Q: An arginine on the target, rubrerythrin from Desulfuromonadia, meets a tryptophan and glutamates from this 68-residue minibinder. What else makes up the site?

The target sequence is MSIDLQQAIRNSIQTEKSAMDFYLAGAAYLKDQGARRMFELLAAEEREHAGHYYRIYQGTDIPSLEAFLDAPPDAGSSWLATMRRVIDDSFTEKEALELAMLKEKKLAEFLAGTAAQIADPAVREVFELNARETHNHYLLIEAEYARIMGMVDESDMDAFVRE

The starting binder is MSKALRNLIEAYLIGMAYWGKYLARKLKRALESGGDSEEVIAVLKEIAEVVEDFRERAEKLEKEAKSE

Folding the sequences together gives this model.
């Protein structure tokens, strides 16, 4: 039973590395300065989240978190693979932001569901924290998406909401 | 309050928290790595640009409210 919890923590460290690599890859292609800065901020956030998990991780396969995060992207990363498809298919900022919103929303739901199954309060609190922050990441991206797509005025926002 | 306006206000509140943390950490790191005035000034310019972005969003919202 304790191995399953430590495996969940280990998987979360890997997911945050993958998300960090995703945002750095997308940032290199974003031309809008605000969106690029937001992706760089989100990459820093994912590094911080990996740290939250690492501090409660008892495994020994990651002797330095910094070295792990700074390593080249994992070829098996599903986050990075989806960003690379957007890049390869004539990158648009619209597609990059939509992909980021989807990934953050799904991760937040997954982490909240995982937290609900954790009995150990110290571990549960880490998953709850990261779930809340991942949801906030979604909201940041949604606001930037609205700005870039010209949906910042009341008329545009009303039309979008009604659809 | 409309859903669109509520969402924008939430984005402002969330944005201030996350940008504040991120930019403050960048500035602190620039000061701690020797305080090179060029690096510090670059971070200060980045902070000013983010603040300007928030100001522009507020002005666009005000302008749209007046034209309706």
């Amino acid at each position: 039973m304790s191995i399953d919890l430590q495996q969940a923590i280990r998987n979360s460290i890997q997911t945050e590395k993958s998300a960090m690599d995703f945002y750095l890859a997308g940032a290199a292609y974003l031309k809008d300065q605000g969106a690029r800065r937001m992706f760089e901020l989100l990459a820093a956030e994912e590094r911080e989240h990996a740290g939250h998990y690492y501090r409660i991780y008892q495994g020994t396969d990651i002797p330095s978190l910094e070295a792990f995060l700074d390593a080249p992207p994992d070829a098996g990363s599903s986050w990075l693979a989806t960003m690379r498809r957007v890049i390869d298919d004539s990158f648009t900022e619209k597609e990059a932001l939509e992909l980021a919103m989807l990934k953050e929303k799904k991760l937040a739901e997954f982490l909240a569901g995982t937290a609900a199954q954790i009995a150990d309060p110290a571990v549960r609190e880490v998953f709850e924290l990261n779930a809340r922050e991942t949801h906030n990441h979604y909201l940041l991206i949604e606001a930037e998406y609205a700005r870039i797509m010209g949906m910042v005025d009341e008329s545009d926002m009303d039309a979008f909401v009604r659809e | 309050m409309s859903k669109a306006l509520r969402n924008l206000i939430e984005a402002y509140l969330i944005g201030m928290a996350y940008w504040g943390k991120y930019l403050a950490r960048k500035l602190k790191r620039a000061l701690e790595s020797g305080g090179d005035s060029e690096e510090v000034i670059a971070v200060l310019k980045e902070i000013a640009e983010v603040v300007e972005d928030f100001r522009e969003r507020a002005e666009k919202l005000e302008k749209e409210a007046k034209s309706e």

A: That is the target's Arg37, on a helical surface with hydrophobic Leu41 and Leu140 and acidic Glu45 and Glu48. The binder's first helix presents Ile14, Tyr18, Trp19, Lys21, Tyr22 and Arg25, while its second pairs Glu46 and Glu49 with the target arginine. All structures and binding effects here are computed, and none has been tested by experiment.

Q: Which direction does binding move with Glu49→Leu in the binder?

A: Nowhere; predicted binding stays about flat. Leucine still rests against target Arg37, but gives up the salt bridge to it and the hydrogen bond to target Gln33. Binder Glu46 loses its bridge too. The retained packing may compensate, and the start remains the running best.

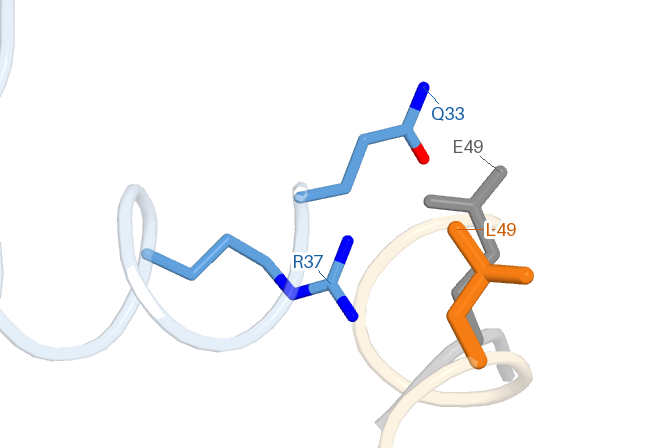
Glu49→Leu beside target Gln33 and Arg37, with the old side chain gray, the new one orange and target residues blue. Dashes in these pictures mark polar contacts in a single prediction; a bond that most other predictions lack is treated as absent in the text.

Q: Is Glu38→Asp harmful or helpful?

A: Neither, the predictions suggest. Neither acid makes a lasting target contact from this second-helix position, so shortening it probably matters little.

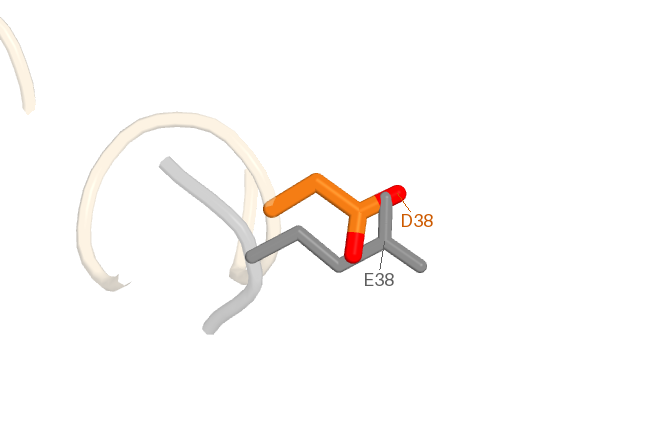
Glu38→Asp, with no target residue near enough to draw.

Q: How does Lys21→Gln alter the way the binder recognises the target?

A: Predicted recognition worsens. Lysine forms salt bridges with target Glu45 and Glu48, whereas neutral glutamine finds no stable partner. Binder Arg25 picks up Glu45, but that apparently cannot replace a positive charge at position 21.

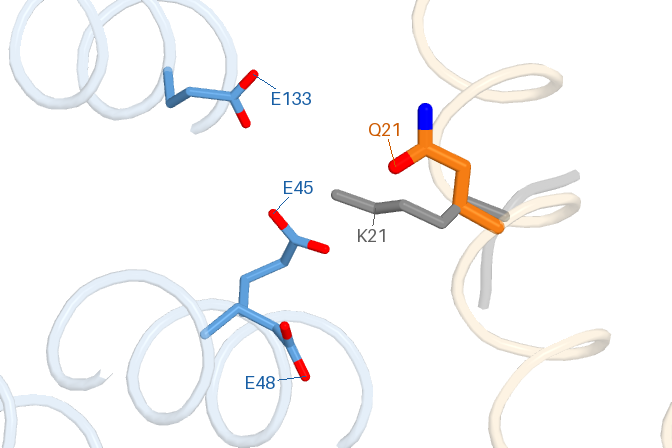
Lys21→Gln with target Glu45, Glu48 and Glu133.

Q: For the Arg25→Lys design, what is the direction of any change in binding?

A: There is no clear change in the prediction. The binder shifts, but lysine keeps the salt bridge to target Glu48, so either positive side chain seems acceptable.

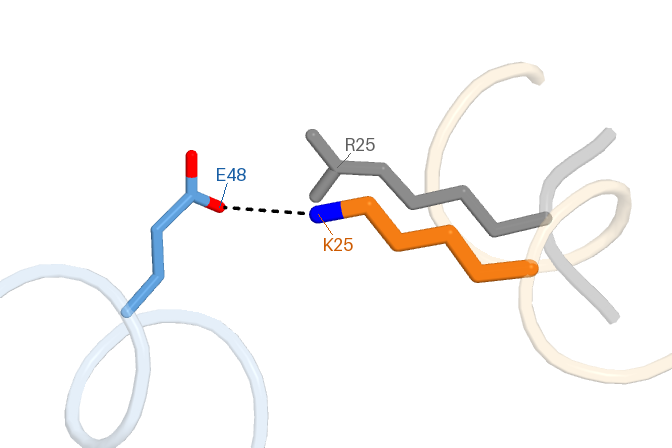
Arg25→Lys with target Glu48.

Q: Would Ile14→Tyr help or hurt the interaction?

A: Hurt, as modelled. Isoleucine lies against target Asn136, Leu139 and Leu140. With tyrosine, both this position and binder Tyr18 lose Leu140, suggesting that the bulky ring disturbs the fit around that leucine.

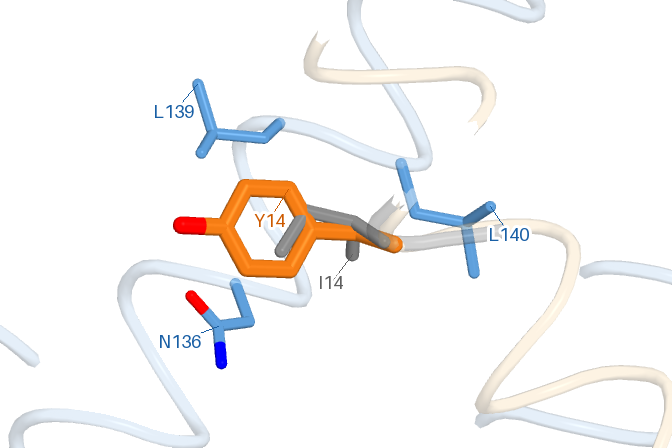
Ile14→Tyr with target Asn136, Leu139 and Leu140.

Q: Which way does binding move with Trp19→Val?

A: Downward, in the prediction. Tryptophan spans target Arg37, Met38 and Leu41, while valine reaches only Leu41. Binder Ile14 and Tyr18 also lose target Leu140, so the smaller side chain may loosen packing beyond its own position.

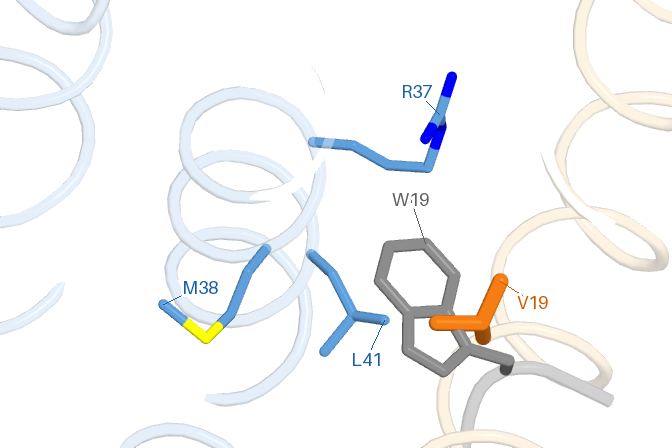
Trp19→Val with target Arg37, Met38 and Leu41.

Q: Is Lys21→Phe harmful or helpful?

A: Very harmful, according to the prediction. The bridges to target Glu45 and Glu48 vanish, the ring gains no steady contact, and the binder shifts. As with glutamine, binder Arg25 reaches Glu45 without rescuing the design. A hydrophobic ring probably suits this acidic patch even less than a polar amide.

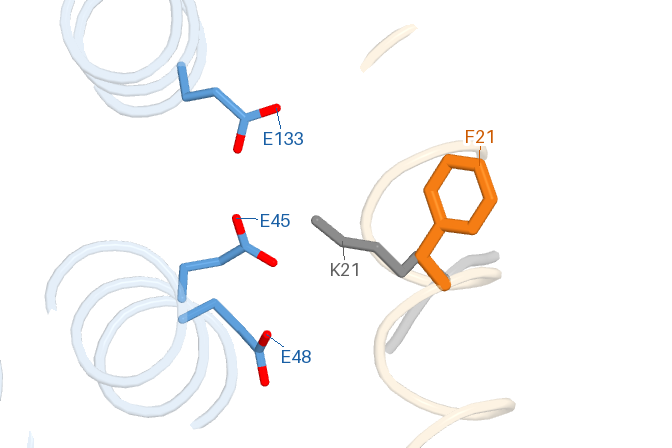
Lys21→Phe with target Glu45, Glu48 and Glu133.

Q: How does Tyr18→Trp alter recognition?

A: Predicted recognition worsens sharply. Tyrosine nestles among target Leu41, Glu45, Asn136 and Leu140 and hydrogen bonds to Asn136. Tryptophan is larger and lacks the hydroxyl, but the mutant cannot be placed reliably on the target, so either explanation is tentative.

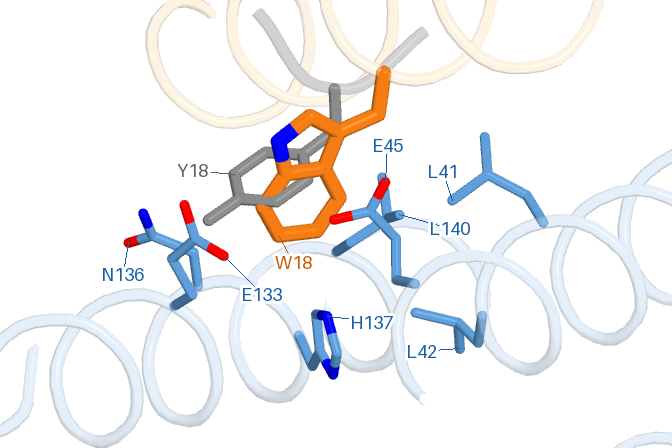
Tyr18→Trp with target residues including Leu41, Glu45, Asn136 and Leu140.

Q: For Trp19→Glu, which way does binding change, if at all?

A: Computed binding stays about level. Glutamate keeps target Leu41, loses Met38 and forms a salt bridge with Arg37. The binder shifts, bringing its Tyr22 against that arginine and taking its Tyr18 off target Asn136. The new charge pair may offset lost packing, which valine cannot do.

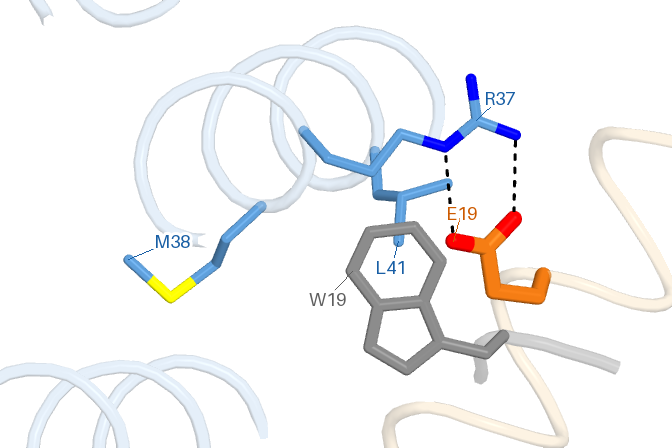
Trp19→Glu with target Arg37, Met38 and Leu41.

Q: Would Glu46→Arg help or hurt?

A: It is predicted to hurt. Glutamate lies against target Arg37 and pairs with its charge. With arginine, the binder sits differently and this position only grazes target Met149, plausibly because attraction to Arg37 has become repulsion.

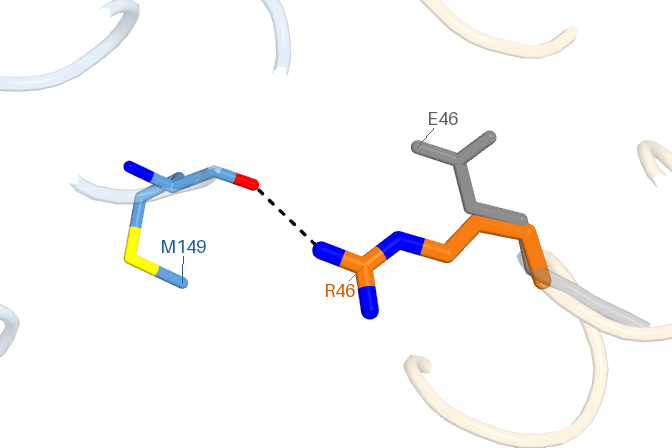
Glu46→Arg with target Met149, the old binder superimposed on the new pose.

Q: Which direction does binding take with Tyr22→Met?

A: Steeply downward, as predicted binding goes. Tyrosine covers target Glu40, Leu41 and Ala44. Flexible methionine may be a poor substitute for that flat ring, though the mutant's placement is too uncertain to reveal its contacts.

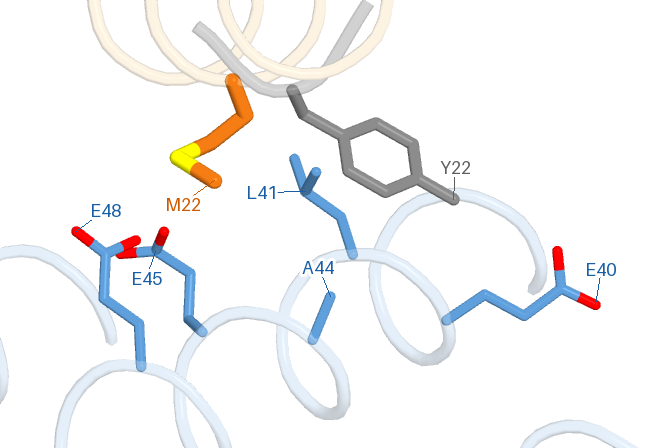
Tyr22→Met with target residues including Glu40, Leu41 and Ala44.

Q: Is Tyr22→Val harmful or helpful?

A: Harmful, in the model. Valine retains target Leu41 but misses Glu40 and Ala44. The binder shifts, and its Glu46 lets go of target Arg37. Together with methionine, this suggests that hydrophobicity alone cannot replace the ring. The start is still the running best.

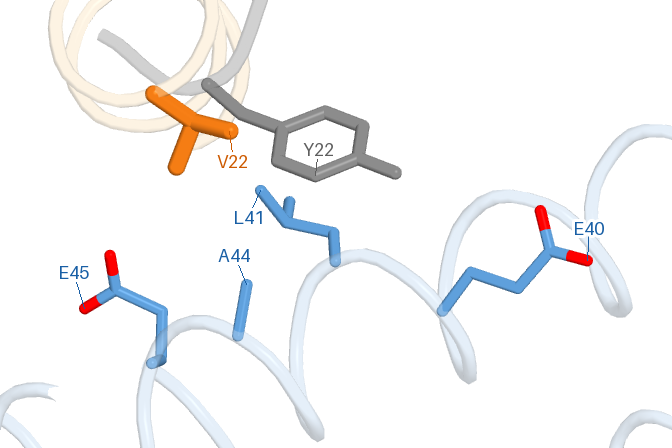
Tyr22→Val with target Glu40, Leu41, Ala44 and Glu45.

Q: How does Trp19→Phe affect recognition of the target?

A: Predicted recognition improves, and this design becomes the running best. Phenylalanine touches target Arg37, Met38 and Leu41 just as tryptophan does, with a shift in the binder's position. The contacts alone do not explain the gain; perhaps the smaller ring settles better while keeping the reach that valine lacks.

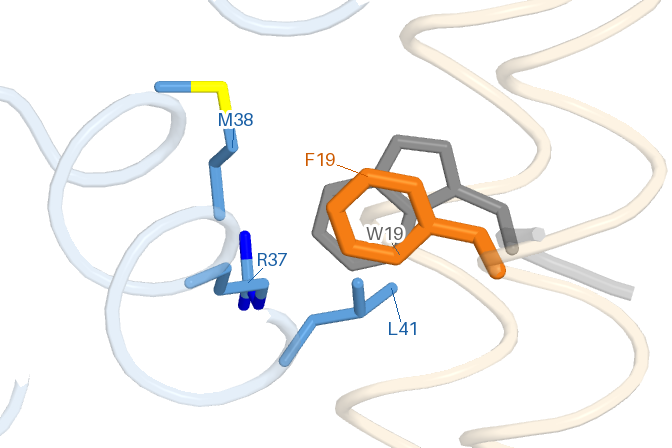
Trp19→Phe with target Arg37, Met38 and Leu41.

Q: With Phe19 carried forward, what is the direction of any change from Ile14→Ser?

A: Downward: predicted binding deteriorates greatly. In the running best, isoleucine sits against target Leu139 and Leu140, whereas serine merely brushes Leu140. A small polar group probably leaves these leucines poorly covered.

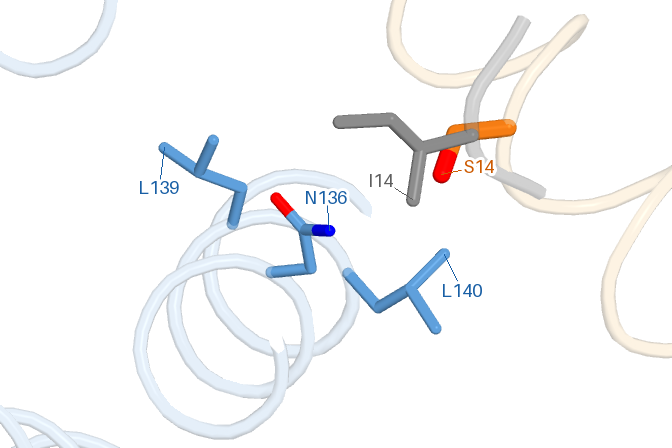
Ile14→Ser with target Asn136, Leu139 and Leu140.

Q: Would Arg25→Glu help or hurt the interaction?

A: Neither, really, in the prediction. The salt bridge to target Glu48 gives way to neighbouring negative charges, which would ordinarily be unfavorable. The contacts leave this tolerance unexplained, but position 25 appears to matter much less than binder Lys21.

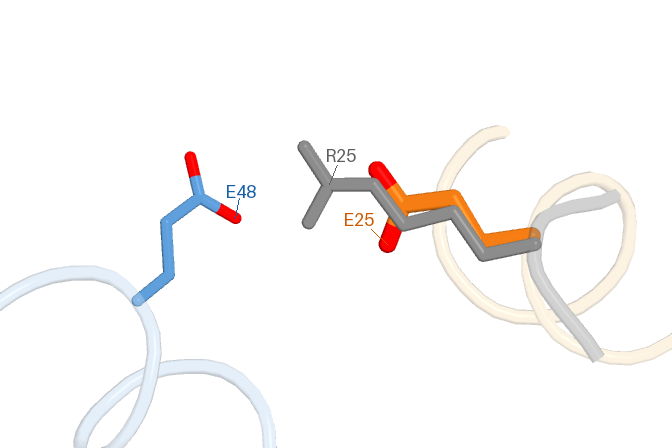
Arg25→Glu with target Glu48.

Q: Where does binding go with Ile14→Val?

A: It is expected to stay flat, so isoleucine stays. Valine meets target Asn136 and Leu139 in place of Leu139 and Leu140, and binder Tyr18 loses the packing and hydrogen bond it makes with target Glu133 in the running best. A compact, branched hydrophobic group seems sufficient here.

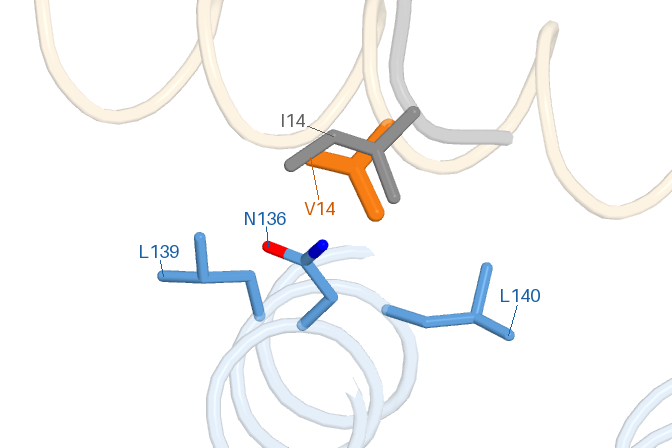
Ile14→Val with target Asn136, Leu139 and Leu140.

Q: Is Glu49→Asn harmful or helpful?

A: Harmful, by prediction. Short, neutral asparagine hardly reaches target Arg37, giving up packing and the salt bridge, and binder Glu46 loses its bridge as well. Leucine, tolerated in the starting binder, also removes the charge but keeps the packing, which may account for the difference.

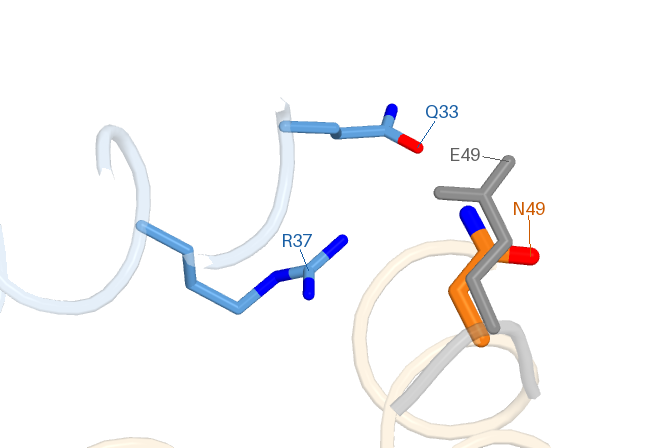
Glu49→Asn with target Gln33 and Arg37.

Q: How does Ala4→Ser alter recognition?

A: Modelled recognition is essentially unchanged. Early in the first helix, alanine skims target Val161 and serine skims target Met157 and Asp158. Such faint contact probably gives the hydroxyl little to do, and the mutation is not kept.

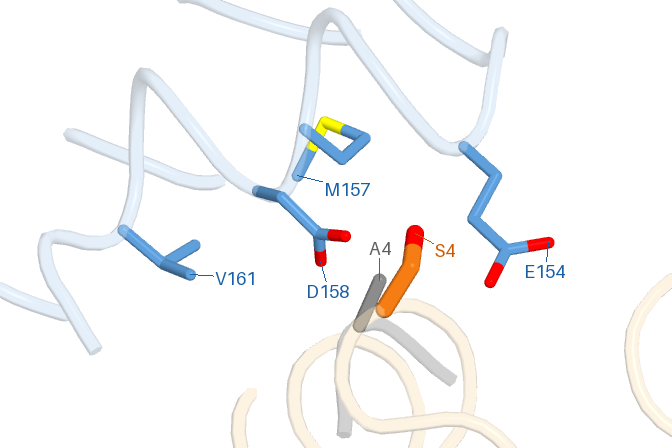
Ala4→Ser with target Glu154, Met157, Asp158 and Val161.

Q: For Ala11→Ile, which way does any change in binding run?

A: Upward: predicted binding improves, and the mutation is kept. On the first helix, alanine lightly touches target Leu139, Leu140 and Ala143, while the larger isoleucine only grazes Ala143. Binder Glu49 gains a hydrogen bond to target Gln33, and binder Ile14 loses target Leu139. Binder Arg57 loses a salt bridge to target Glu144 but escapes the like charge of target Arg147. These mixed changes offer no clear explanation, so the benefit may be indirect.

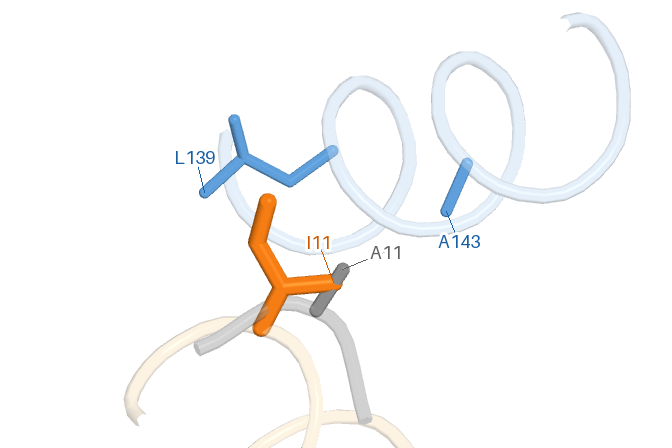
Ala11→Ile with target Leu139 and Ala143.

Q: Which design is best overall?

A: The one carrying Trp19→Phe and Ala11→Ile, which has a confidently modelled interface and is predicted to bind far better than the start.

Its sequence is MSKALRNLIEIYLIGMAYFGKYLARKLKRALESGGDSEEVIAVLKEIAEVVEDFRERAEKLEKEAKSE

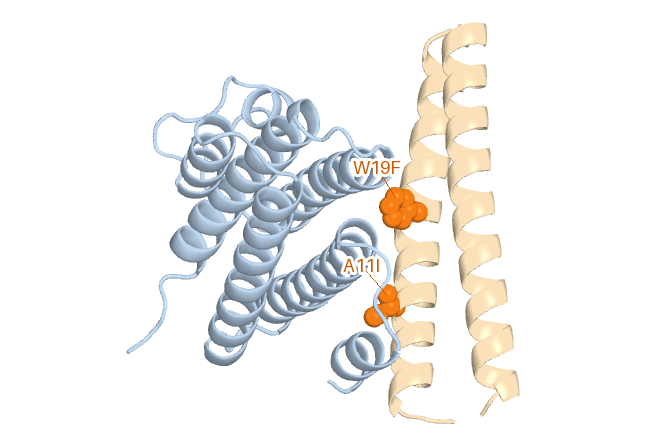
The whole final complex, with the target pale blue, the binder pale orange and the mutated binder side chains Ile11 and Phe19 as orange spheres.

Q: What does this target want from a binder?

A: The predictions favor an aromatic cluster around target Leu41, made of binder Tyr18, Phe19 and Tyr22. Position 19 also accepts tryptophan or glutamate, though phenylalanine does best. Facing target Leu139 and Leu140, they favor isoleucine or valine at binder position 14, with isoleucine over alanine at 11.

Among the charges, they favor binder Lys21 against target Glu45 and Glu48, and binder Glu46 against target Arg37. Binder position 49 seems to need enough reach to lie against that arginine, as glutamate or leucine does. Positions 4, 25 and 38 tolerate the mutations tried, even a charge reversal at 25, so a modelled salt bridge is not always important.

The binder changes they disfavor are tryptophan at 18, valine at 19, methionine or valine at 22, serine or tyrosine at 14, an uncharged residue at 21, arginine at 46 and asparagine at 49.